Researcher: The target is an archaeal ParB/Sulfiredoxin domain-containing protein: MGYEANKAGRLMKGTSTETAMEITLVDMAWLKPHEEIQPERVMELQAQFEASGHVDLPLLVDRVTGTILDGHHRFSVGQALGLARMPALLFDYLDEARIAVDTWPGCGRESITKEEIIEMAARGDRTPPKTSRHHIDVPIPMIQVPLSELRSS

The starting design is a 64-residue minibinder: MLEVERKDYSSGLTELYYRAFGMSWYEMLIEARRIARRLRREGYDVEFYANVDGYIYFFAKRRV

Predicted complex (target, then binder):
């Protein structure tokens, strides 16, 4: 079963779970992380990319700002491999009811808002790993984007 | 899926971290629900969170 993301920047209303957002190849330079990665997990994921030769899940990204919502380790692998682009699902994050954000247990921070996430990313600030936690109630397609397509624009 | 890390807290919370590489998002969620059901049968209240990096985190607290 395959999904295809729609080009629209709005939530799609439908009677079918097969209505999907369109995957976009976005420039690495446009993306803005907000959370530090764990190096051992970057190593694990990089080995998977190299073995398979493709990216199998997209980043989740705010279409307005380029803020990474989920996929910081995939982004870090993209940087390590020198990729020019990454596949992403783009959301109007502030208005997306199917995505919520809170904090991980034990991170020392009581709460975090979507606006704070965007602001941190814009400033180039990084939280420690396991600080923000995104709850995603959106169908996310399996993809198969070859690394060779991502090395050039 | 492979359990990679387990942390037990003095509060009674158990945090489990799983690696799920090569699974579709749908497959990850099905497997996460299966694990959560097993833990609930064992007497835990369980939440889980999956991410697009292929990891799943469970937070399980034994019911008193």
């Amino acid at each position: 079963m395959g999904y295809e993301a729609n080009k629209a920047g709005r939530l799609m209303k439908g009677t079918s779970t097969e209505t999907a957002m369109e995957i976009t190849l976005v420039d690495m330079a446009w993306l803005k992380p907000h959370e530090e990665i764990q190096p051992e997990r970057v190593m694990e994921l990089q080995a998977q990319f190299e073995a398979s030769g493709h990216v199998d899940l997209p980043l989740l990204v705010d279409r307005v700002t380029g803020t990474i919502l989920d996929g910081h380790h995939r982004f870090s692998v993209g940087q390590a491999l020198g990729l020019a682009r990454m596949p992403a699902l783009l959301f109007d994050y502030l208005d997306e009811a199917r995505i919520a954000v809170d904090t991980w247990p034990g991170c020392g921070r009581e709460s975090i808002t979507k606006e704070e996430i965007i602001e941190m990313a814009a400033r180039g600030d990084r939280t420690p790993p396991k600080t923000s936690r995104h709850h995603i109630d959106v169908p996310i397609p399996m993809i198969q984007v070859p690394l060779s397509e991502l090395r050039s624009s | 899926m492979l359990e990679v890390e387990r942390k037990d807290y003095s509060s009674g919370l158990t945090e489990l971290y799983y690696r799920a590489f090569g699974m579709s998002w749908y497959e990850m969620l099905i497997e996460a629900r299966r694990i959560a059901r097993r833990l609930r049968r064992e007497g835990y209240d369980v939440e889980f969170y999956a991410n697009v990096d292929g990891y799943i985190y469970f937070f399980a607290k034994r019911r008193v």

How does it sit?

Modeller: The structures are computed, and the binding effects estimated from them have not been tested experimentally. The binder's strands face the target's Arg41, Glu44, Trp104 and Lys130, presenting charged and aromatic side chains. One binder loop sets Val52 and Asp53 against the target's Asp70 to Arg74 stretch. Another rests Phe21 on a target helix, while binder Trp25 meets target Ile140.

Researcher: Call the best binder so far the parent sequence. Is glutamate 42 to arginine a gain-of-affinity mutation?

Modeller: No, predicted affinity falls sharply. This binder helix position has no stable target contact, yet the variant cannot be placed reliably. The contacts don't explain why.

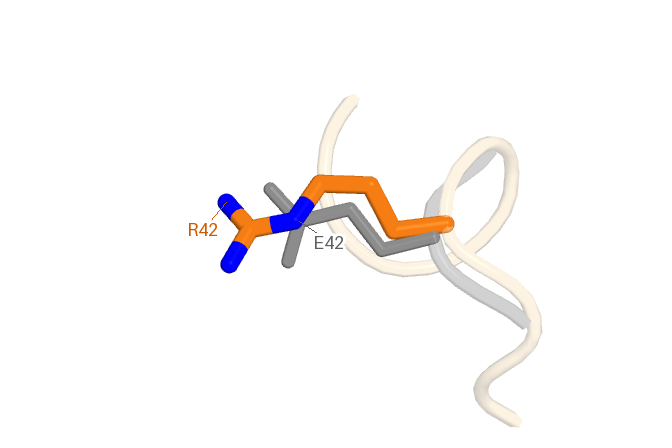
Glutamate 42 (gray) to arginine (orange), overlaid on the parent pose, with no target residue (blue in other close-ups) near enough to draw. Dashes in these pictures mark polar contacts in a single prediction; the text follows the consensus of the predictions, so the two can differ.

Researcher: How does aspartate 53 to glutamate stack up against the parent sequence?

Modeller: Far behind in predicted binding. Asp53 hydrogen-bonds to the backbone of target His73 and Arg74 and forms a salt bridge with Arg74. Glutamate keeps the charge but yields no dependable pose, suggesting that its extra methylene overshoots a snug site.

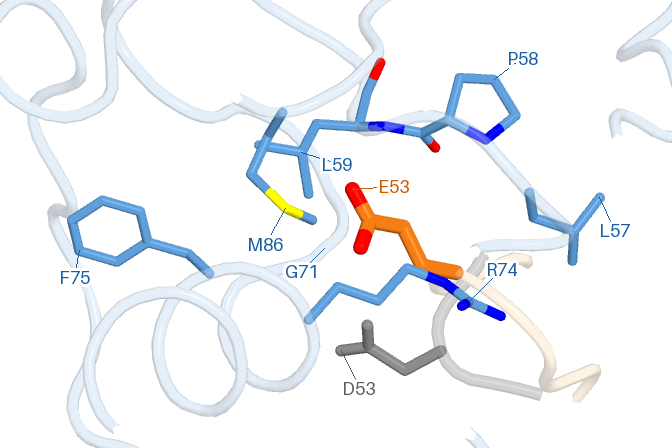
Aspartate 53 to glutamate, overlaid on the parent pose near target Gly71, Arg74 and Phe75.

Researcher: Do glutamate 15 to glutamine, phenylalanine 21 to tryptophan and serine 24 to tyrosine together reduce the binder's hold?

Modeller: Yes, the predicted hold is much weaker, and the placement uncertain. In the parent sequence, Glu15 pairs with target Lys130, Phe21 lies against target Glu44, Leu45 and Gln48, and Ser24 meets target Met142. Lost charge or added bulk could be responsible.

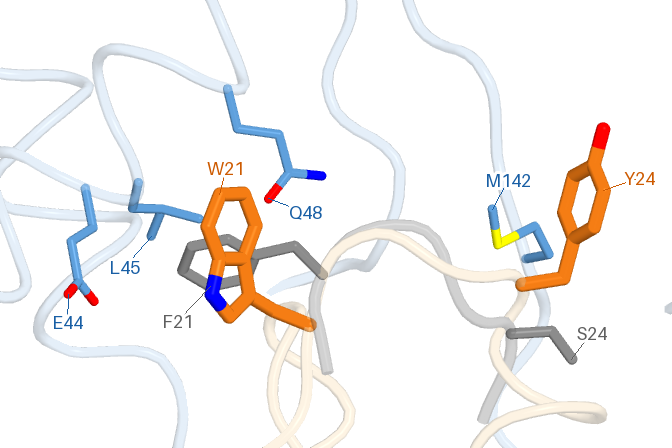
Phenylalanine 21 to tryptophan and serine 24 to tyrosine, overlaid near target Glu44, Leu45, Gln48 and Met142.

Researcher: Does tryptophan 25 to phenylalanine gain affinity?

Modeller: No, computed affinity drops steeply. Trp25 rests on target Ile140, whereas the variant has no convincing pose. A smaller ring without a polar group may suit this spot poorly.

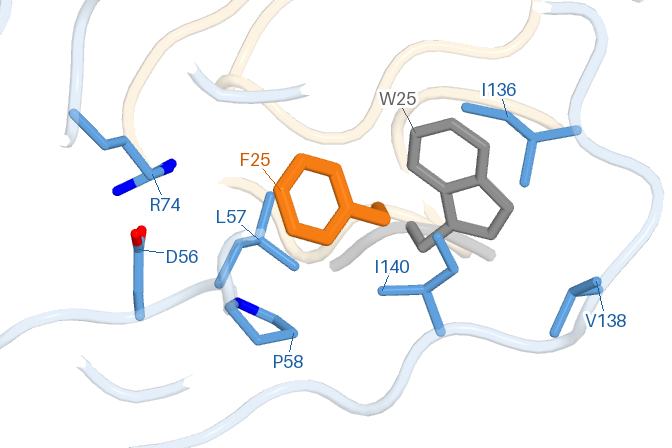
Tryptophan 25 to phenylalanine, overlaid near target Leu57, Ile136 and Ile140.

Researcher: How does combining tryptophan 25 to tyrosine, methionine 28 to lysine and alanine 50 to isoleucine compare?

Modeller: Far ahead in predicted binding, so all three enter the parent sequence. Tyr25 keeps the contact with target Ile140, Lys28 grazes target Leu57 as methionine did, and Ile50 loses alanine's faint contact with target Asp70. Elsewhere, binder Glu5 gains a salt bridge to target Lys130 and binder Tyr9 engages target Pro105, while target Arg41 loses a hydrogen bond from binder Tyr17 and packing from binder Tyr57. No single mutation can take the credit.

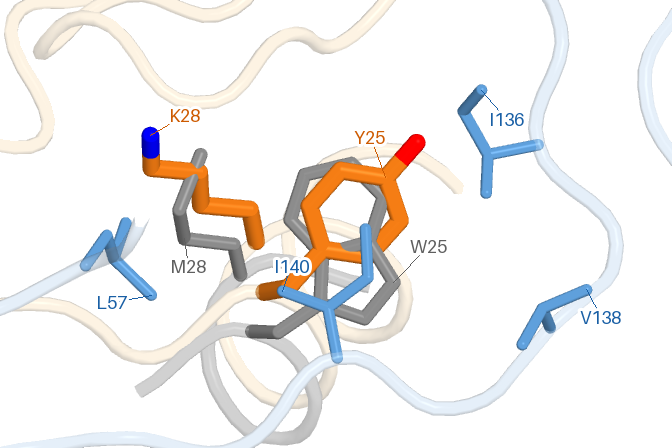
Tryptophan 25 to tyrosine and methionine 28 to lysine, near target Leu57 and Ile140.

Researcher: Does alanine 60 to valine loosen the hold?

Modeller: No, the modelled hold becomes firmer, and the mutation is kept. Neither residue steadily contacts the target. Binder Glu5 now packs against target Lys130, while binder Tyr9 releases target Pro105. Valine favors strands and may steady the sheet, but that is an inference.

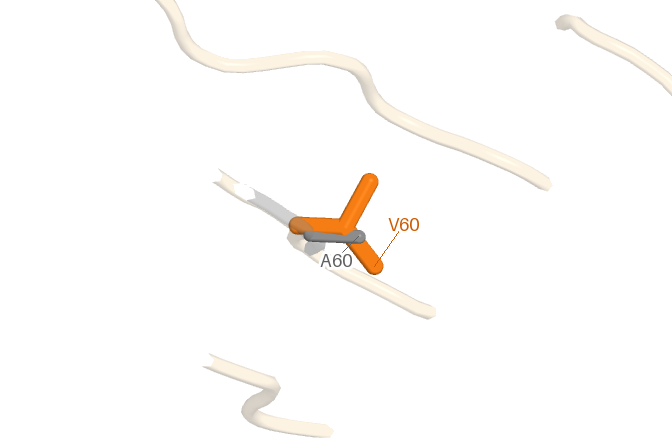
Alanine 60 to valine, with no target residue close enough to draw.

Researcher: Is valine 52 to isoleucine a gain-of-affinity mutation?

Modeller: No, it reduces predicted affinity. The backbone hydrogen bonds to target Asp70 and Arg74 survive, but packing moves from the target's Leu57 and Leu60 toward Gly71 and Arg74. Valine seems to fit the hydrophobic leucine patch better.

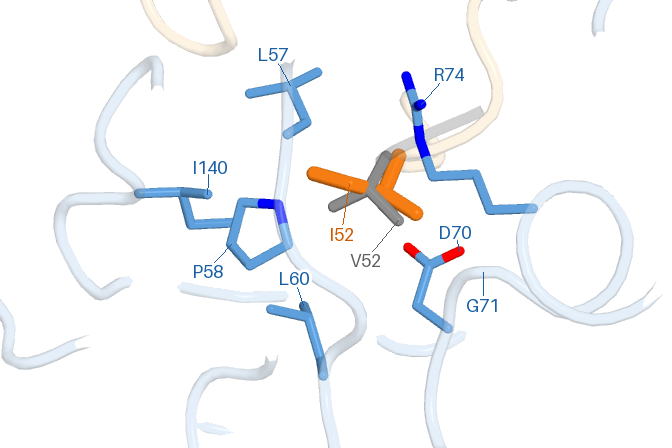
Valine 52 to isoleucine, among target Leu57, Leu60, Asp70 and Arg74.

Researcher: How does tyrosine 9 to proline stack up?

Modeller: Roughly level in predicted binding, so tyrosine stays. Neither residue has a lasting target contact in this background, which may explain why even proline is tolerated.

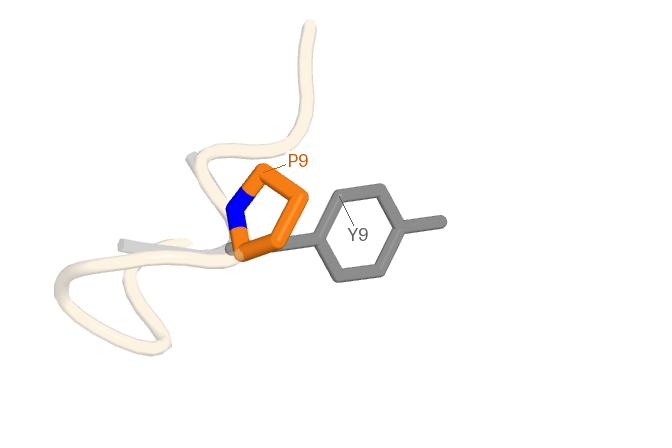
Tyrosine 9 to proline, with no target residue within drawing range.

Researcher: Does valine 4 to glutamate weaken the hold?

Modeller: No, the expected hold is about the same, and valine stays. This strand position has no steady partner on the target before or after.

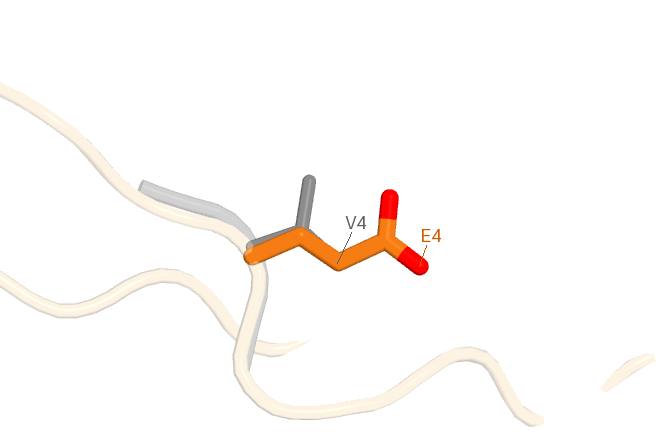
Valine 4 to glutamate, with no target residue near enough to show.

Researcher: Does glutamate 47 to isoleucine raise affinity?

Modeller: No, predicted affinity is far lower, with no reliable pose. Glu47 sits near the like-charged target Asp102 but forms a salt bridge with target Arg133. Isoleucine can offer neither interaction, and the attraction may matter more than the repulsion.

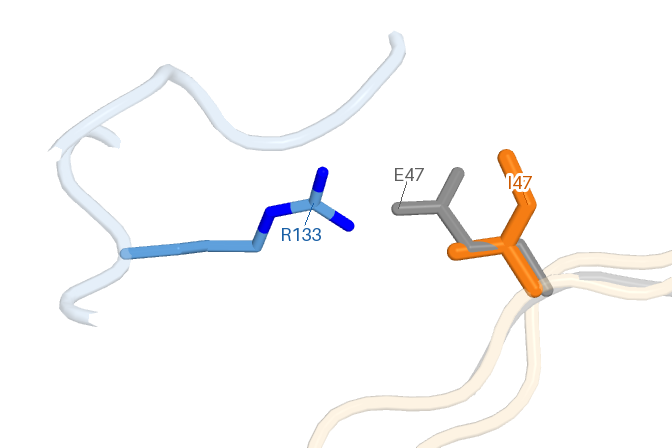
Glutamate 47 to isoleucine, overlaid beside target Arg133.

Researcher: Where does a trial of glutamate 15 to tryptophan, glycine 22 to aspartate and valine 52 to leucine stand?

Modeller: Far behind the parent sequence in computed binding. Trp15 still touches target Trp104 and adds a hydrogen bond to the backbone of target Pro105, but trades the salt bridge with target Lys130 for packing. Asp22 loses glycine's glancing contacts, and Leu52 exchanges target Leu57 for Ile140. The binder also shifts, so the lost charge pair is only one possible cause.

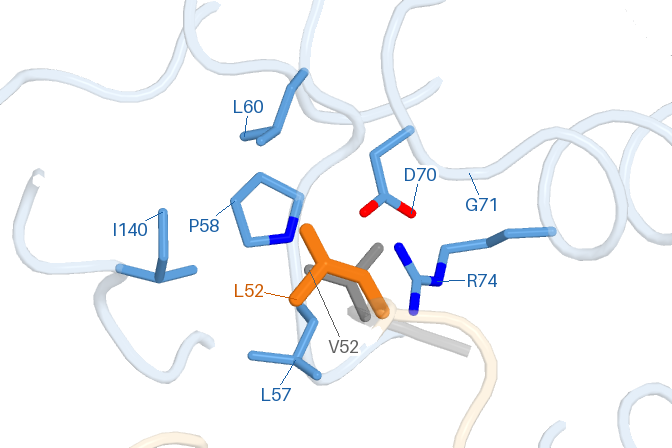
Valine 52 to leucine, among target Leu57, Leu60, Asp70 and Ile140.

Researcher: Does tyrosine 17 to aspartate reduce the hold?

Modeller: No, the predicted hold is firmer, and Asp17 joins the parent sequence. Tyrosine lay against target Arg41, whereas aspartate forms salt bridges with both the target's Arg41 and Lys130. Matching this positive patch appears to outweigh losses elsewhere, including the bridge from binder Asp53 to target Arg74. Binder Tyr9 also returns to target Pro105.

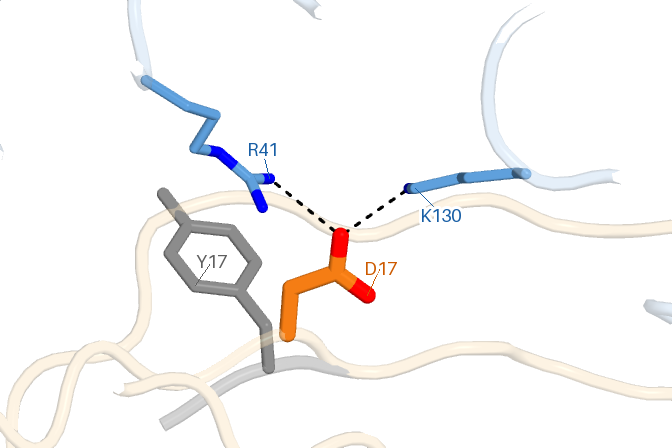
Tyrosine 17 to aspartate, beside target Arg41 and Lys130.

Researcher: Is there an affinity gain from glutamate 15 to arginine, phenylalanine 21 to leucine and glutamate 47 to arginine?

Modeller: No, a large loss is predicted, and no trustworthy pose emerges. The glutamates paired with target Lys130 and Arg133, which arginines would be expected to repel. Leucine also removes the ring lying on the target helix, and this trial cannot separate those effects.

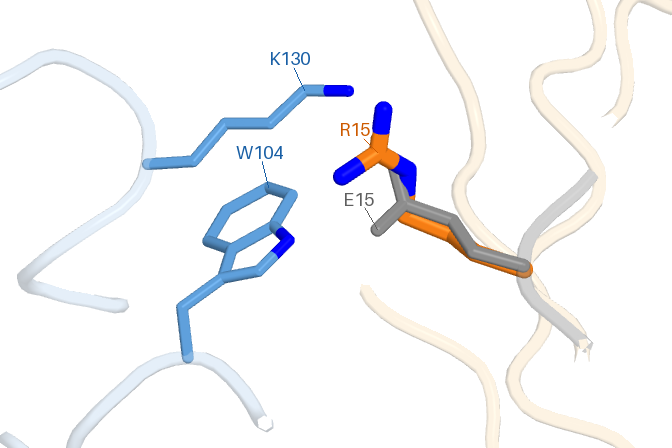
Glutamate 15 to arginine, overlaid near target Trp104 and Lys130.

Researcher: How does phenylalanine 21 to serine compare with the parent sequence?

Modeller: Behind it in modelled binding. The ring covers target Glu44, Leu45 and Gln48, while serine only brushes Glu44 and Gln48. A small polar side chain probably buries too little of this helix surface.

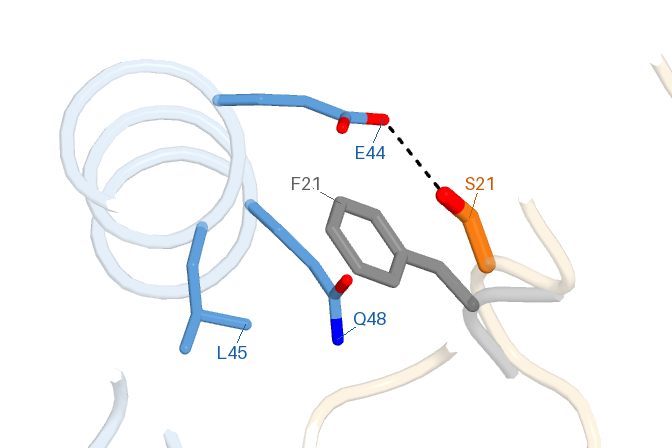
Phenylalanine 21 to serine, facing target Glu44, Leu45 and Gln48.

Researcher: Do tyrosine 9 to phenylalanine, tyrosine 49 to glutamate and isoleucine 50 to methionine weaken the hold?

Modeller: Yes, the predicted hold is greatly reduced, leaving the pose unresolved. Tyr9 hydrogen-bonded to the backbone of target Pro105, and Ile50 skimmed target Asp70. Tyr49 nestled against the target's Trp104, Arg133, His134 and His135, bonding to the His134 backbone. Losing that broad aromatic contact is a plausible cause, though it isn't isolated.

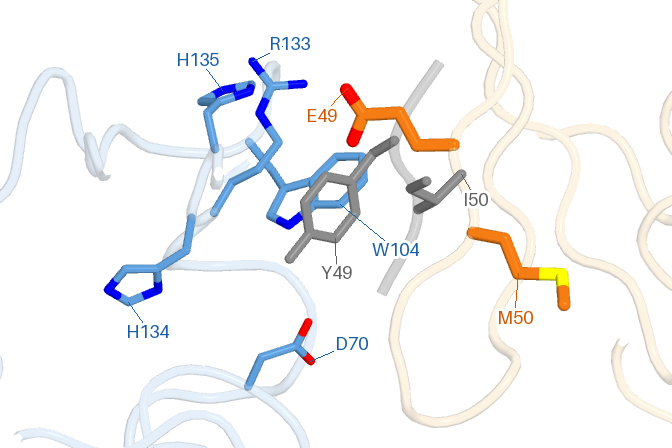
Tyrosine 49 to glutamate and isoleucine 50 to methionine, near target Asp70, Trp104, Arg133 and His134.

Researcher: Is glutamate 5 to asparagine a gain-of-affinity mutation?

Modeller: No, predicted affinity is essentially unchanged, so glutamate stays. Glu5 hydrogen-bonds to target Gln38 and bridges to target Arg41 and Lys130, which asparagine scarcely reaches. Relief of repulsion from target Glu40 may offset the loss.

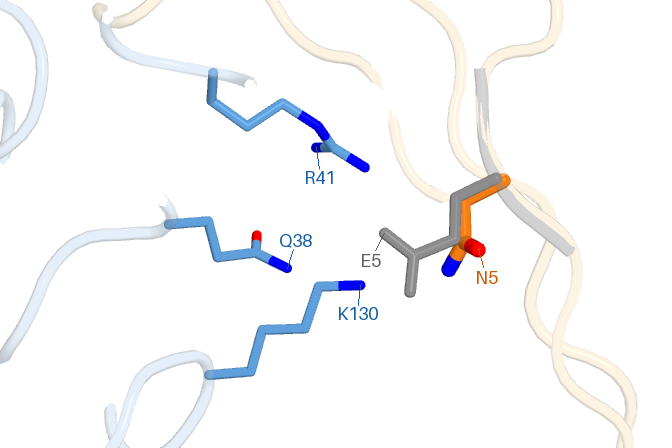
Glutamate 5 to asparagine, near target Gln38, Arg41 and Lys130.

Researcher: How does valine 4 to glutamine stack up?

Modeller: Behind the parent sequence in predicted binding. Val4 now grazes target Arg41 and Glu44, while glutamine makes no stable contact. Binder Glu5 also loses its links to target Gln38 and Lys130. Since glutamate was tolerated here in an earlier background, the effect may be indirect.

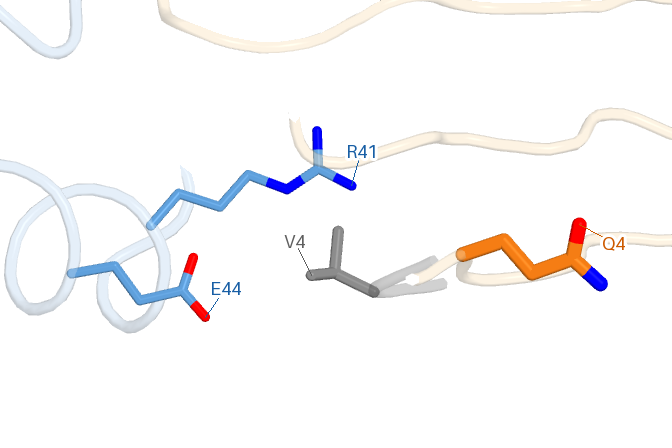
Valine 4 to glutamine, near target Arg41 and Glu44.

Researcher: Does methionine 23 to isoleucine reduce the hold?

Modeller: No, the computed hold is much the same, and methionine stays. It lightly touches target Leu57 and Met142, and isoleucine just reaches the latter, so little seems to be at stake.

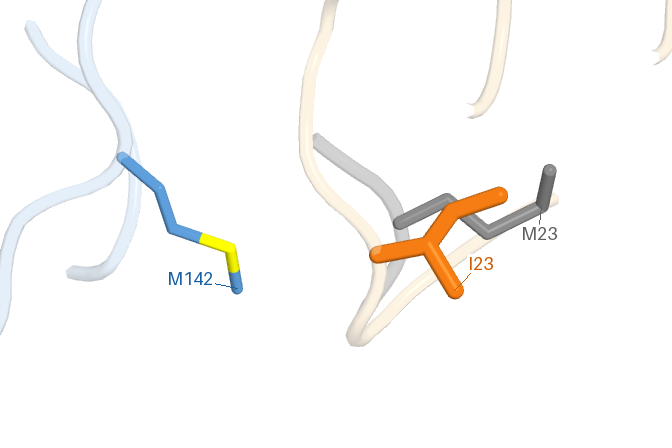
Methionine 23 to isoleucine, beside target Met142.

Researcher: Which design is best overall?

Modeller: The one carrying tryptophan 25 to tyrosine, methionine 28 to lysine, alanine 50 to isoleucine, alanine 60 to valine and tyrosine 17 to aspartate. Its interface is confidently modelled, and its predicted binding is far better than the starting design's: MLEVERKDYSSGLTELDYRAFGMSYYEKLIEARRIARRLRREGYDVEFYINVDGYIYFFVKRRV

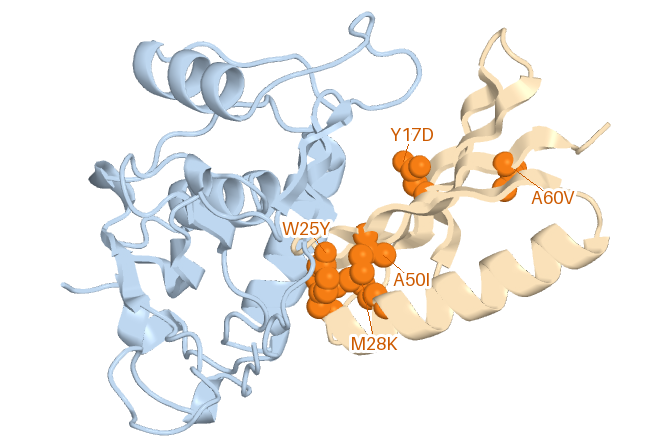
The final complex, with the target pale blue, the binder pale orange and side chains that differ from the start as orange spheres.

Researcher: What does this target want from a binder?

Modeller: The predictions favor acidic side chains facing its positive residues: binder Asp17 at target Arg41 and Lys130, Glu15 at target Lys130, and Glu47 at target Arg133. They favor a compact binder loop, with Val52 against target Leu60 and Asp70, and Asp53 bonded to the target backbone from His72 to Arg74.

Binder aromatics supply much of the packing: Phe21 on the helix around target Leu45, Tyr25 on target Ile140, and Tyr49, Tyr57 and Phe59 around target Trp104.

The predictions argue against lengthening binder residues 52 or 53, placing serine at 21 or phenylalanine at 25, and removing the acid at 47. Replacing Glu15 or Tyr49 also looks risky, though only combined mutations suggest so. Away from the interface, they favor valine over alanine at binder position 60 and glutamate over arginine at 42.